# Refining a nanobody against a putative bacterial transcriptional regulator

The target is a putative DNA-binding transcriptional regulator from Alphaproteobacteria, possibly just one domain of it. Its largely helical binding site includes the hydrophobic Met11, Phe14, Phe18 and Ile21, the charged Arg17 and Arg34, and a loop carrying Gly57 and Tyr58.

Target sequence: MRAVTVAGMSMSVFHRRFKAITGLSPLQYQKHIRLHDARRRLITKRSEAATVAYAVGYESVSQFSREYKRLFGAPPRQDAGRQSIVAPAP

Starting nanobody: QVQLVESGGGLVQAGGSLRLSCAASGLISSIIAAGWFRQAPGKEREFVAAITSSGSTDYADSVKGRFTISRDNSKNTQYLQMNSLKPEDTAVYYCAAIAPLERNRLRLKDYWGQGTQVTVSS

A model of the two together, with the target as the first chain:
Amino acid sequence: MRAVTVAGMSMSVFHRRFKAITGLSPLQYQKHIRLHDARRRLITKRSEAATVAYAVGYESVSQFSREYKRLFGAPPRQDAGRQSIVAPAP
Amino acid sequence: QVQLVESGGGLVQAGGSLRLSCAASGLISSIIAAGWFRQAPGKEREFVAAITSSGSTDYADSVKGRFTISRDNSKNTQYLQMNSLKPEDTAVYYCAAIAPLERNRLRLKDYWGQGTQVTVSS
């Protein structure tokens, strides 16, 4: 018998209160933070998309790419390339 | 295994104050939410307060204006300041957190403390 049943009901309340505050489920909120971190790493460090995907917690590079594109409008490599080209001259 | 550990509970007269603390017993990844629940004898565990990683807060109606949740990220510790305590605040208080699993950072884990007794005498 796992002791999760009562805690699970309380955690459902916790998750609902979180969504009321933020407009996002805890998982959606976490993904938002991690994708912004990933974008920063791709732009500033010129890291591989697969390396960044794993570094921010994705287990699948394809899932990372789809969710990245959903949030930022372009796949990781394409988005990072566009952002890097715009740097002003010294 | 990481556990949350509450402290600061005890016996206090009505109208008094207590400050509860909650710290992790090991390394937890950056939390996304911290909270407090309480359970009085014979009752179900009920929500008290929550704070998000951005600092936004929410409270149960029964404690608004009297209780304040806060968090010190540098110490990985959350607090519940309880003022104007009433006998109906008597309960075991549990801290809670939502944070990513270390190995799979996108998968979340819900953490509970073991509870601290708060008793408010009339």

Residues are numbered sequentially along each chain, and every substitution is in the binder. Nothing was measured in a laboratory: all structures and outcomes are computed predictions.

## 1. Positions 33 and 59

Ala33 to Val with Tyr59 to Val is predicted to reduce affinity relative to the starting design. Val33 in CDR1 keeps alanine's contacts with target Phe14 and Phe18, while position 59 still only grazes target Arg17. Binder Ile32 trades target Pro26 for Phe18 and Gln30, but these shifts do not clearly explain the decline.

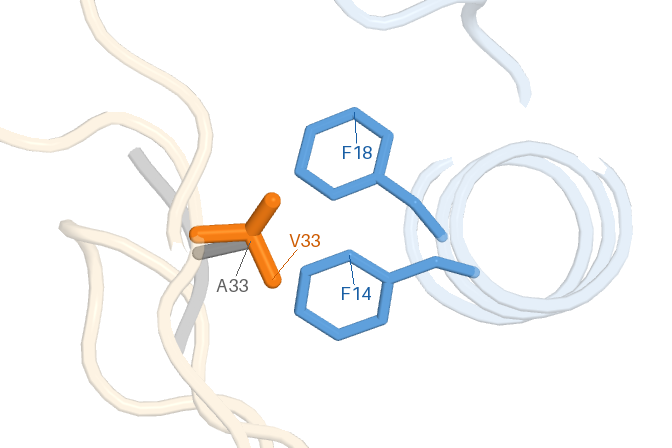
Ala33 to Val beside target Phe14 and Phe18, with the old side chain gray, the new one orange and target residues blue. The close-ups each come from a single predicted structure, whose polar contacts are dashed; only those that persist from model to model count as bonds in the text.

## 2. Positions 33, 96 and 105

If Ala33 to Leu, Ala96 to Phe and Arg105 to Asn were made, predicted binding would be severely compromised. No reliable complex emerges. Both alanines lie against target Phe14, so larger replacements may crowd it. The variant also removes the arginine that touched target Arg34 and Gly57.

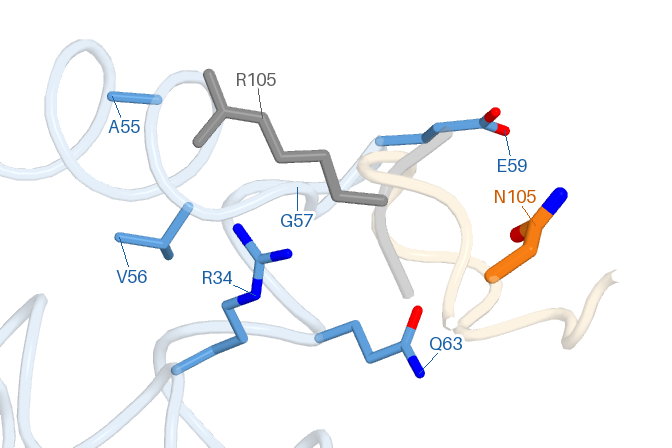
Arg105 to Asn, laid onto the earlier pose near target Arg34, Ala55 and Gly57.

## 3. Positions 34, 59 and 96

Three changes are made: Ala34 to Leu, Tyr59 to Glu and Ala96 to Tyr. The computed outcome is a steep decline, with no trustworthy placement. Binder positions 34 and 59 were peripheral, whereas Ala96 met target Phe14 directly, making another aromatic ring there a plausible culprit.

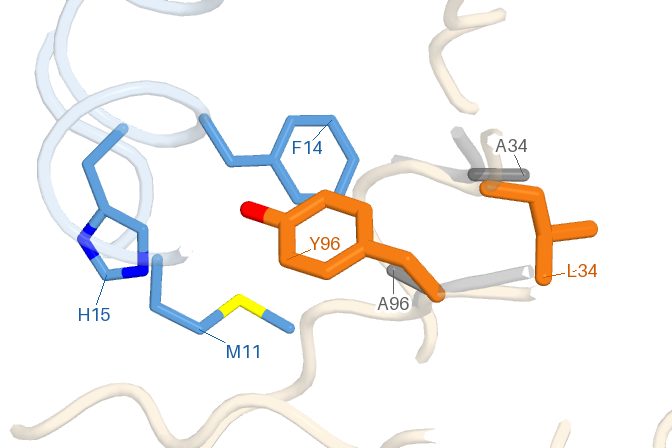
Ala96 to Tyr and Ala34 to Leu, overlaid on the earlier pose by target Met11, Phe14 and His15.

## 4. Positions 52, 102 and 105

With Thr52 to Ile, Glu102 to Arg and Arg105 to Asn, modelled binding appears enhanced. Ile52 in CDR2 keeps threonine's contacts with target Phe18 and Ile21 and adds Thr22 and Tyr29, suggesting that a fully nonpolar side chain suits this patch.

In CDR3, Arg102 brushes target Arg34, where glutamate had no steady contact. Asn105 replaces arginine's packing and its hydrogen bond to the target Ala55 backbone with a backbone hydrogen bond to Arg34. The credit cannot be divided, and all three carry forward as the best design so far.

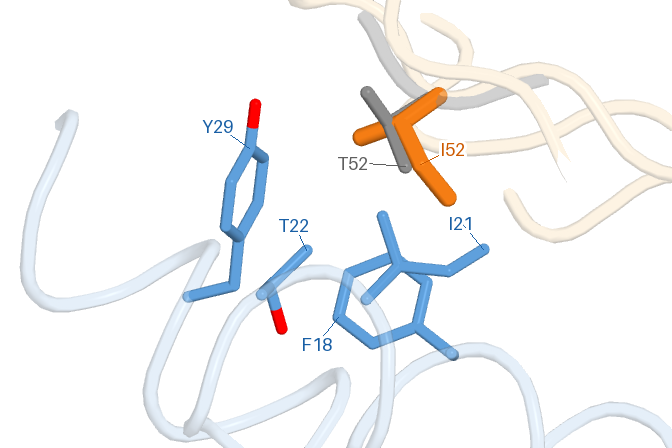
Thr52 to Ile among target Phe18, Ile21, Thr22 and Tyr29.

## 5. Positions 52 and 110

The variant with Ile52 to Asp and Asp110 to Leu is predicted to associate far less readily than the best design so far. Its placement is uncertain. Asp52 would bring charge into a hydrophobic patch, and Leu110 cannot make aspartate's side-chain hydrogen bond to target His15.

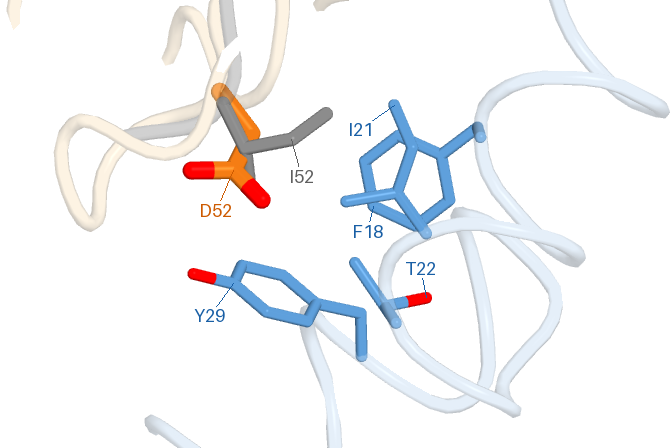
Ile52 to Asp, superimposed on the earlier pose near target Phe18, Ile21, Thr22 and Tyr29.

## 6. Positions 34, 35 and 110

Ala34 to Ile, Gly35 to Tyr and Asp110 to Tyr are together predicted to be roughly affinity-neutral. Tyr35 touches target Phe14 and hydrogen-bonds to its backbone, where glycine hardly reached. Tyr110 keeps target Met11 and gains Phe14 but loses the His15 bond, and Ile34 makes no steady contact. Gains and losses may cancel, and the substitutions are not kept.

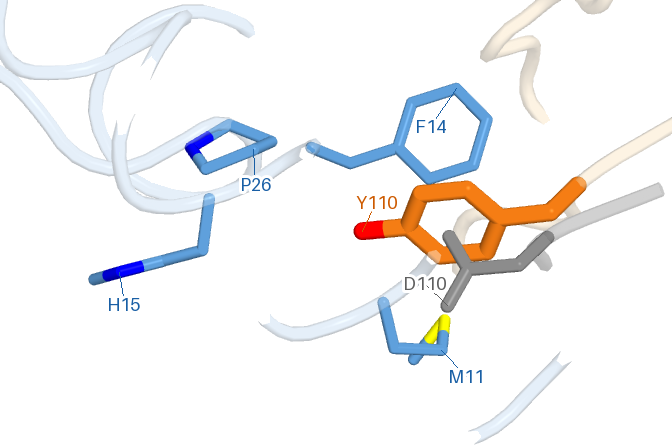
Asp110 to Tyr beside target Met11, Phe14 and His15.

## 7. Positions 52 and 108

Making Ile52 to Phe and Leu108 to Trp would be expected to impair binding badly. No dependable arrangement is found. Ile52 already fitted its patch and Leu108 rested against target Pro26 and Gln30, so either ring may be too bulky.

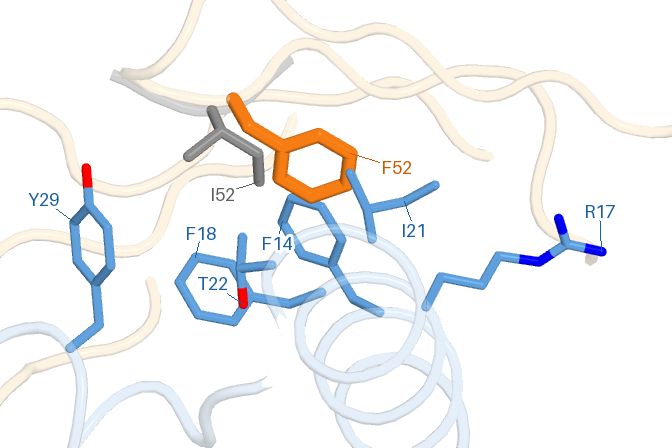
Ile52 to Phe near target Phe18, Ile21, Thr22 and Tyr29.

## 8. Positions 50, 97 and 104

The binder next receives Ala50 to Pro, Ala97 to Phe and Asn104 to Pro. Predicted binding drops sharply, without a convincing complex. Only Ala50 had substantial contact, with target Phe14. Prolines restrict the backbone and remove its hydrogen-bond donor, so they may distort the binder itself.

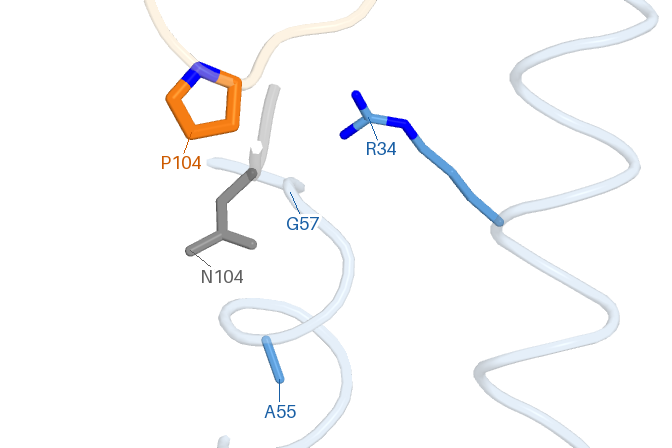
Asn104 to Pro near target Arg34, Ala55 and Gly57.

## 9. Positions 33, 54 and 102

In the presence of Ala33 to Phe, Ser54 to Asn and Arg102 to Phe, computed binding appears diminished. Phe33 reaches the same two target phenylalanines as alanine, Asn54 stays marginal at target Tyr29, and Phe102 has no steady partner. Binder Ile32 loses target Phe18 and binder Arg103 loses its backbone hydrogen bond to target Arg34, which may account for the decline.

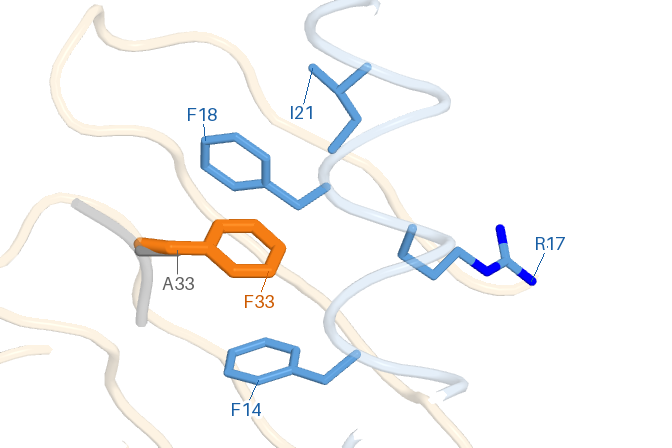
Ala33 to Phe beside target Phe14 and Phe18.

## 10. Positions 58 and 108

Carrying Asp58 to Gln and Leu108 to Gln, the nanobody is predicted to bind less readily. Neutral Gln58 still touches target Ile21 but forfeits the salt bridge to Arg17. Gln108 keeps target Pro26 and exchanges Gln30 for Leu27, hydrogen-bonding to its backbone. That new bond apparently does not repay the losses.

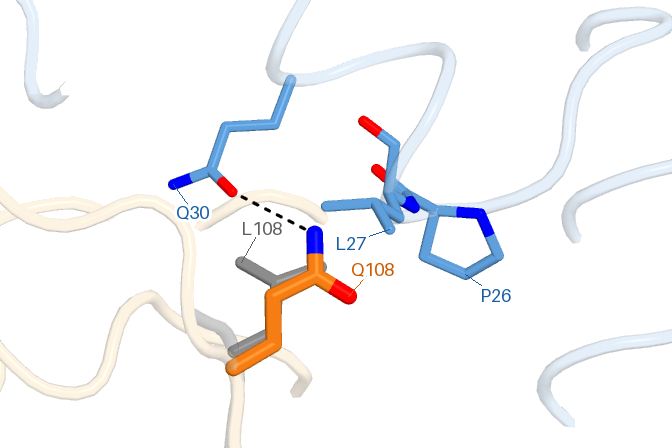
Leu108 to Gln beside target Pro26, Leu27 and Gln30.

## 11. Positions 34, 105 and 106

Ala34 to Lys, Asn105 to Leu and Leu106 to His are jointly predicted to lower affinity. Lys34 remains peripheral. Leu105 touches target Arg34 and Gly57, but binder positions 103 and 105 both lose their backbone hydrogen bonds to Arg34. His106 keeps target Tyr58 and bonds to the Gly57 backbone, yet gives up leucine's contacts with Lys31 and Arg34. CDR3's hold on that arginine seems to matter.

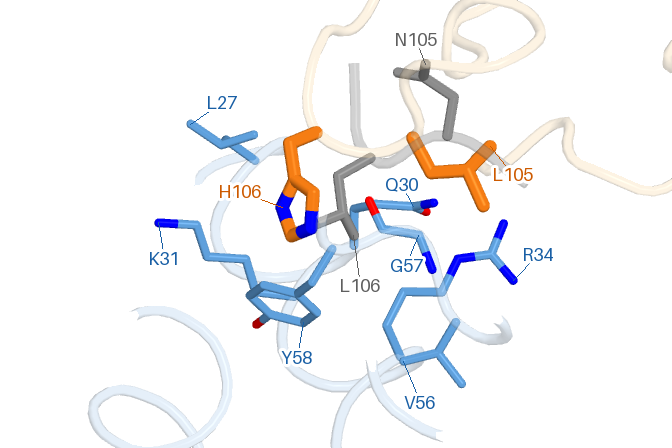
Leu106 to His and Asn105 to Leu near target Lys31, Arg34, Gly57 and Tyr58.

## 12. Positions 35, 58 and 100

Were Gly35 to Arg, Asp58 to Tyr and Pro100 to Met introduced, modelled binding would suffer greatly. The binder cannot be placed reliably. Tyr58 removes the charge paired with target Arg17, Arg35 puts charge near target Phe14, and losing Pro100 may loosen CDR3.

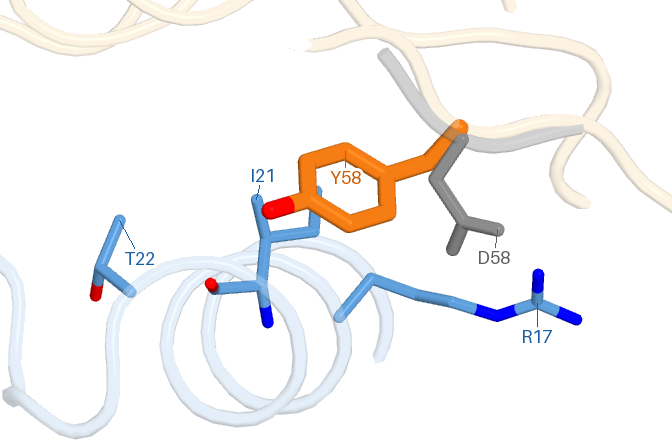
Asp58 to Tyr, laid onto the earlier pose by target Arg17, Ile21 and Thr22.

## 13. Positions 98, 106 and 108

CDR3 is altered by Ile98 to Phe, Leu106 to Asn and Leu108 to Asn. The predicted result is a large decline, with no credible binding mode. Ile98 sat between target Phe14 and Pro26, where a ring may not fit, and polar asparagines probably cannot replace the leucines' broad nonpolar contact.

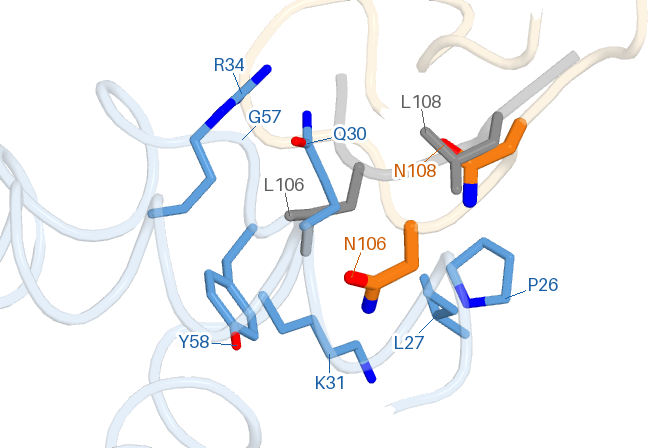
Leu106 to Asn and Leu108 to Asn, overlaid on the earlier pose near target Pro26, Gln30, Arg34 and Tyr58.

## 14. Positions 31 and 105

With Ile31 to Pro and Asn105 to Ser, predicted binding appears stronger. Ser105 keeps the backbone hydrogen bond to target Arg34 and adds one to Gln30, while binder Asn104 gains its own to Arg34. A smaller side chain may let the loop settle closer. Position 31 has no steady contact before or after, though proline could help shape CDR1. Both substitutions join the best design so far.

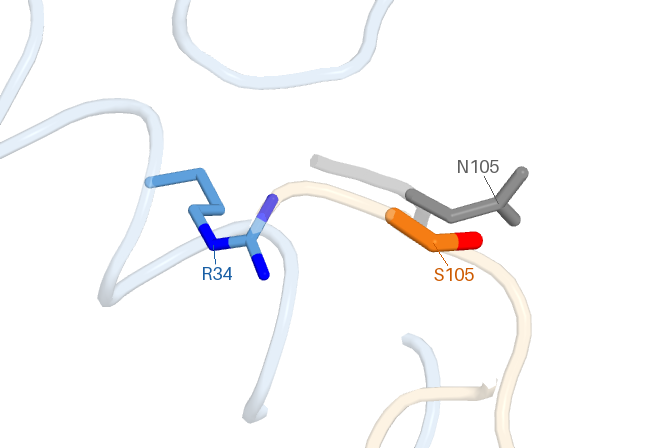
Asn105 to Ser beside target Arg34.

## 15. Positions 33 and 100

The variant bearing Ala33 to Lys and Pro100 to Ala is expected to associate much less readily. No well-defined complex forms in the model. Lysine would bring charge against target Phe14 and Phe18, while Pro100, which only skims target Gln30 and Arg34, may support the loop's shape.

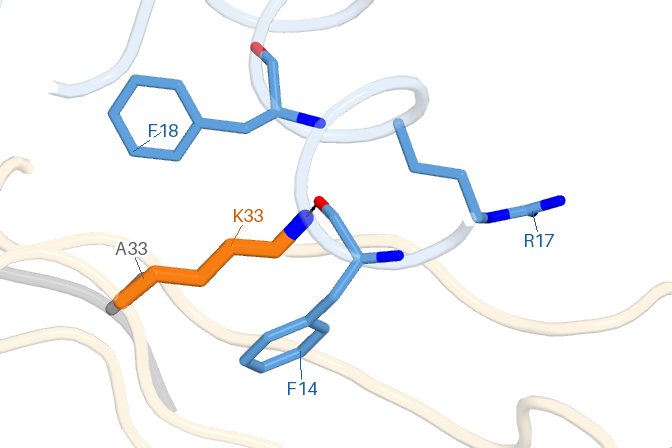
Ala33 to Lys, superimposed on the earlier pose near target Phe14, Arg17 and Phe18.

## 16. Positions 53 and 110

Ser53 to Ile with Asp110 to Trp is predicted to weaken affinity. Ile53 touches target Tyr29 but loses serine's hydrogen bond, and binder Ile32 and Ser54 lose their Tyr29 contacts too. Trp110 trades the target His15 bond for contact with Phe14. Tyr110 made that trade in a roughly neutral variant, so the disruption around Tyr29 may matter more.

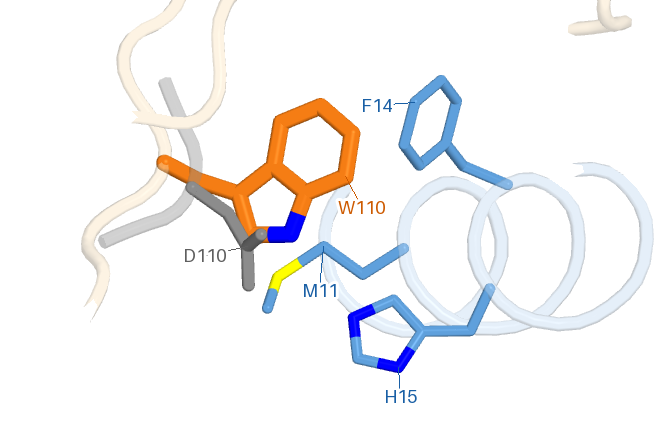
Asp110 to Trp beside target Met11, Phe14 and His15.

## What this target wants from a binder

The best design overall is variant 14, carrying Ile31 to Pro, Thr52 to Ile, Glu102 to Arg and Arg105 to Ser. It is predicted to bind far better than the start, with a confidently modelled interface.

Final nanobody: QVQLVESGGGLVQAGGSLRLSCAASGLISSPIAAGWFRQAPGKEREFVAAIISSGSTDYADSVKGRFTISRDNSKNTQYLQMNSLKPEDTAVYYCAAIAPLRRNSLRLKDYWGQGTQVTVSS

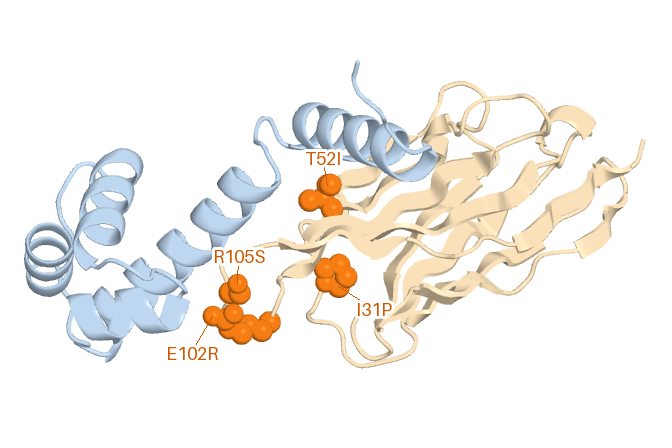
The final complex, with the target pale blue, the binder pale orange and side chains that differ from the start as orange spheres.

Because substitutions came in groups, lessons about single positions are inferences. The predictions favor small binder residues at 33 and 96 against target Phe14, with Ile98 and framework Phe37 alongside. They favor aliphatic side chains at Ile52, facing target Phe18 and Ile21, and at Leu106 and Leu108, facing target Tyr58 and Pro26 respectively.

Around this core, they favor binder Asp58 paired with target Arg17, Ser53 bonded to target Tyr29, and a small polar residue at 105, with positions 103 to 105 making backbone hydrogen bonds to target Arg34. Binder Asp110 bonds to target His15 but seems more replaceable.

They disfavor charge in the hydrophobic core, extra bulk at binder positions 33, 52 and 96, and polar replacements for the two CDR3 leucines.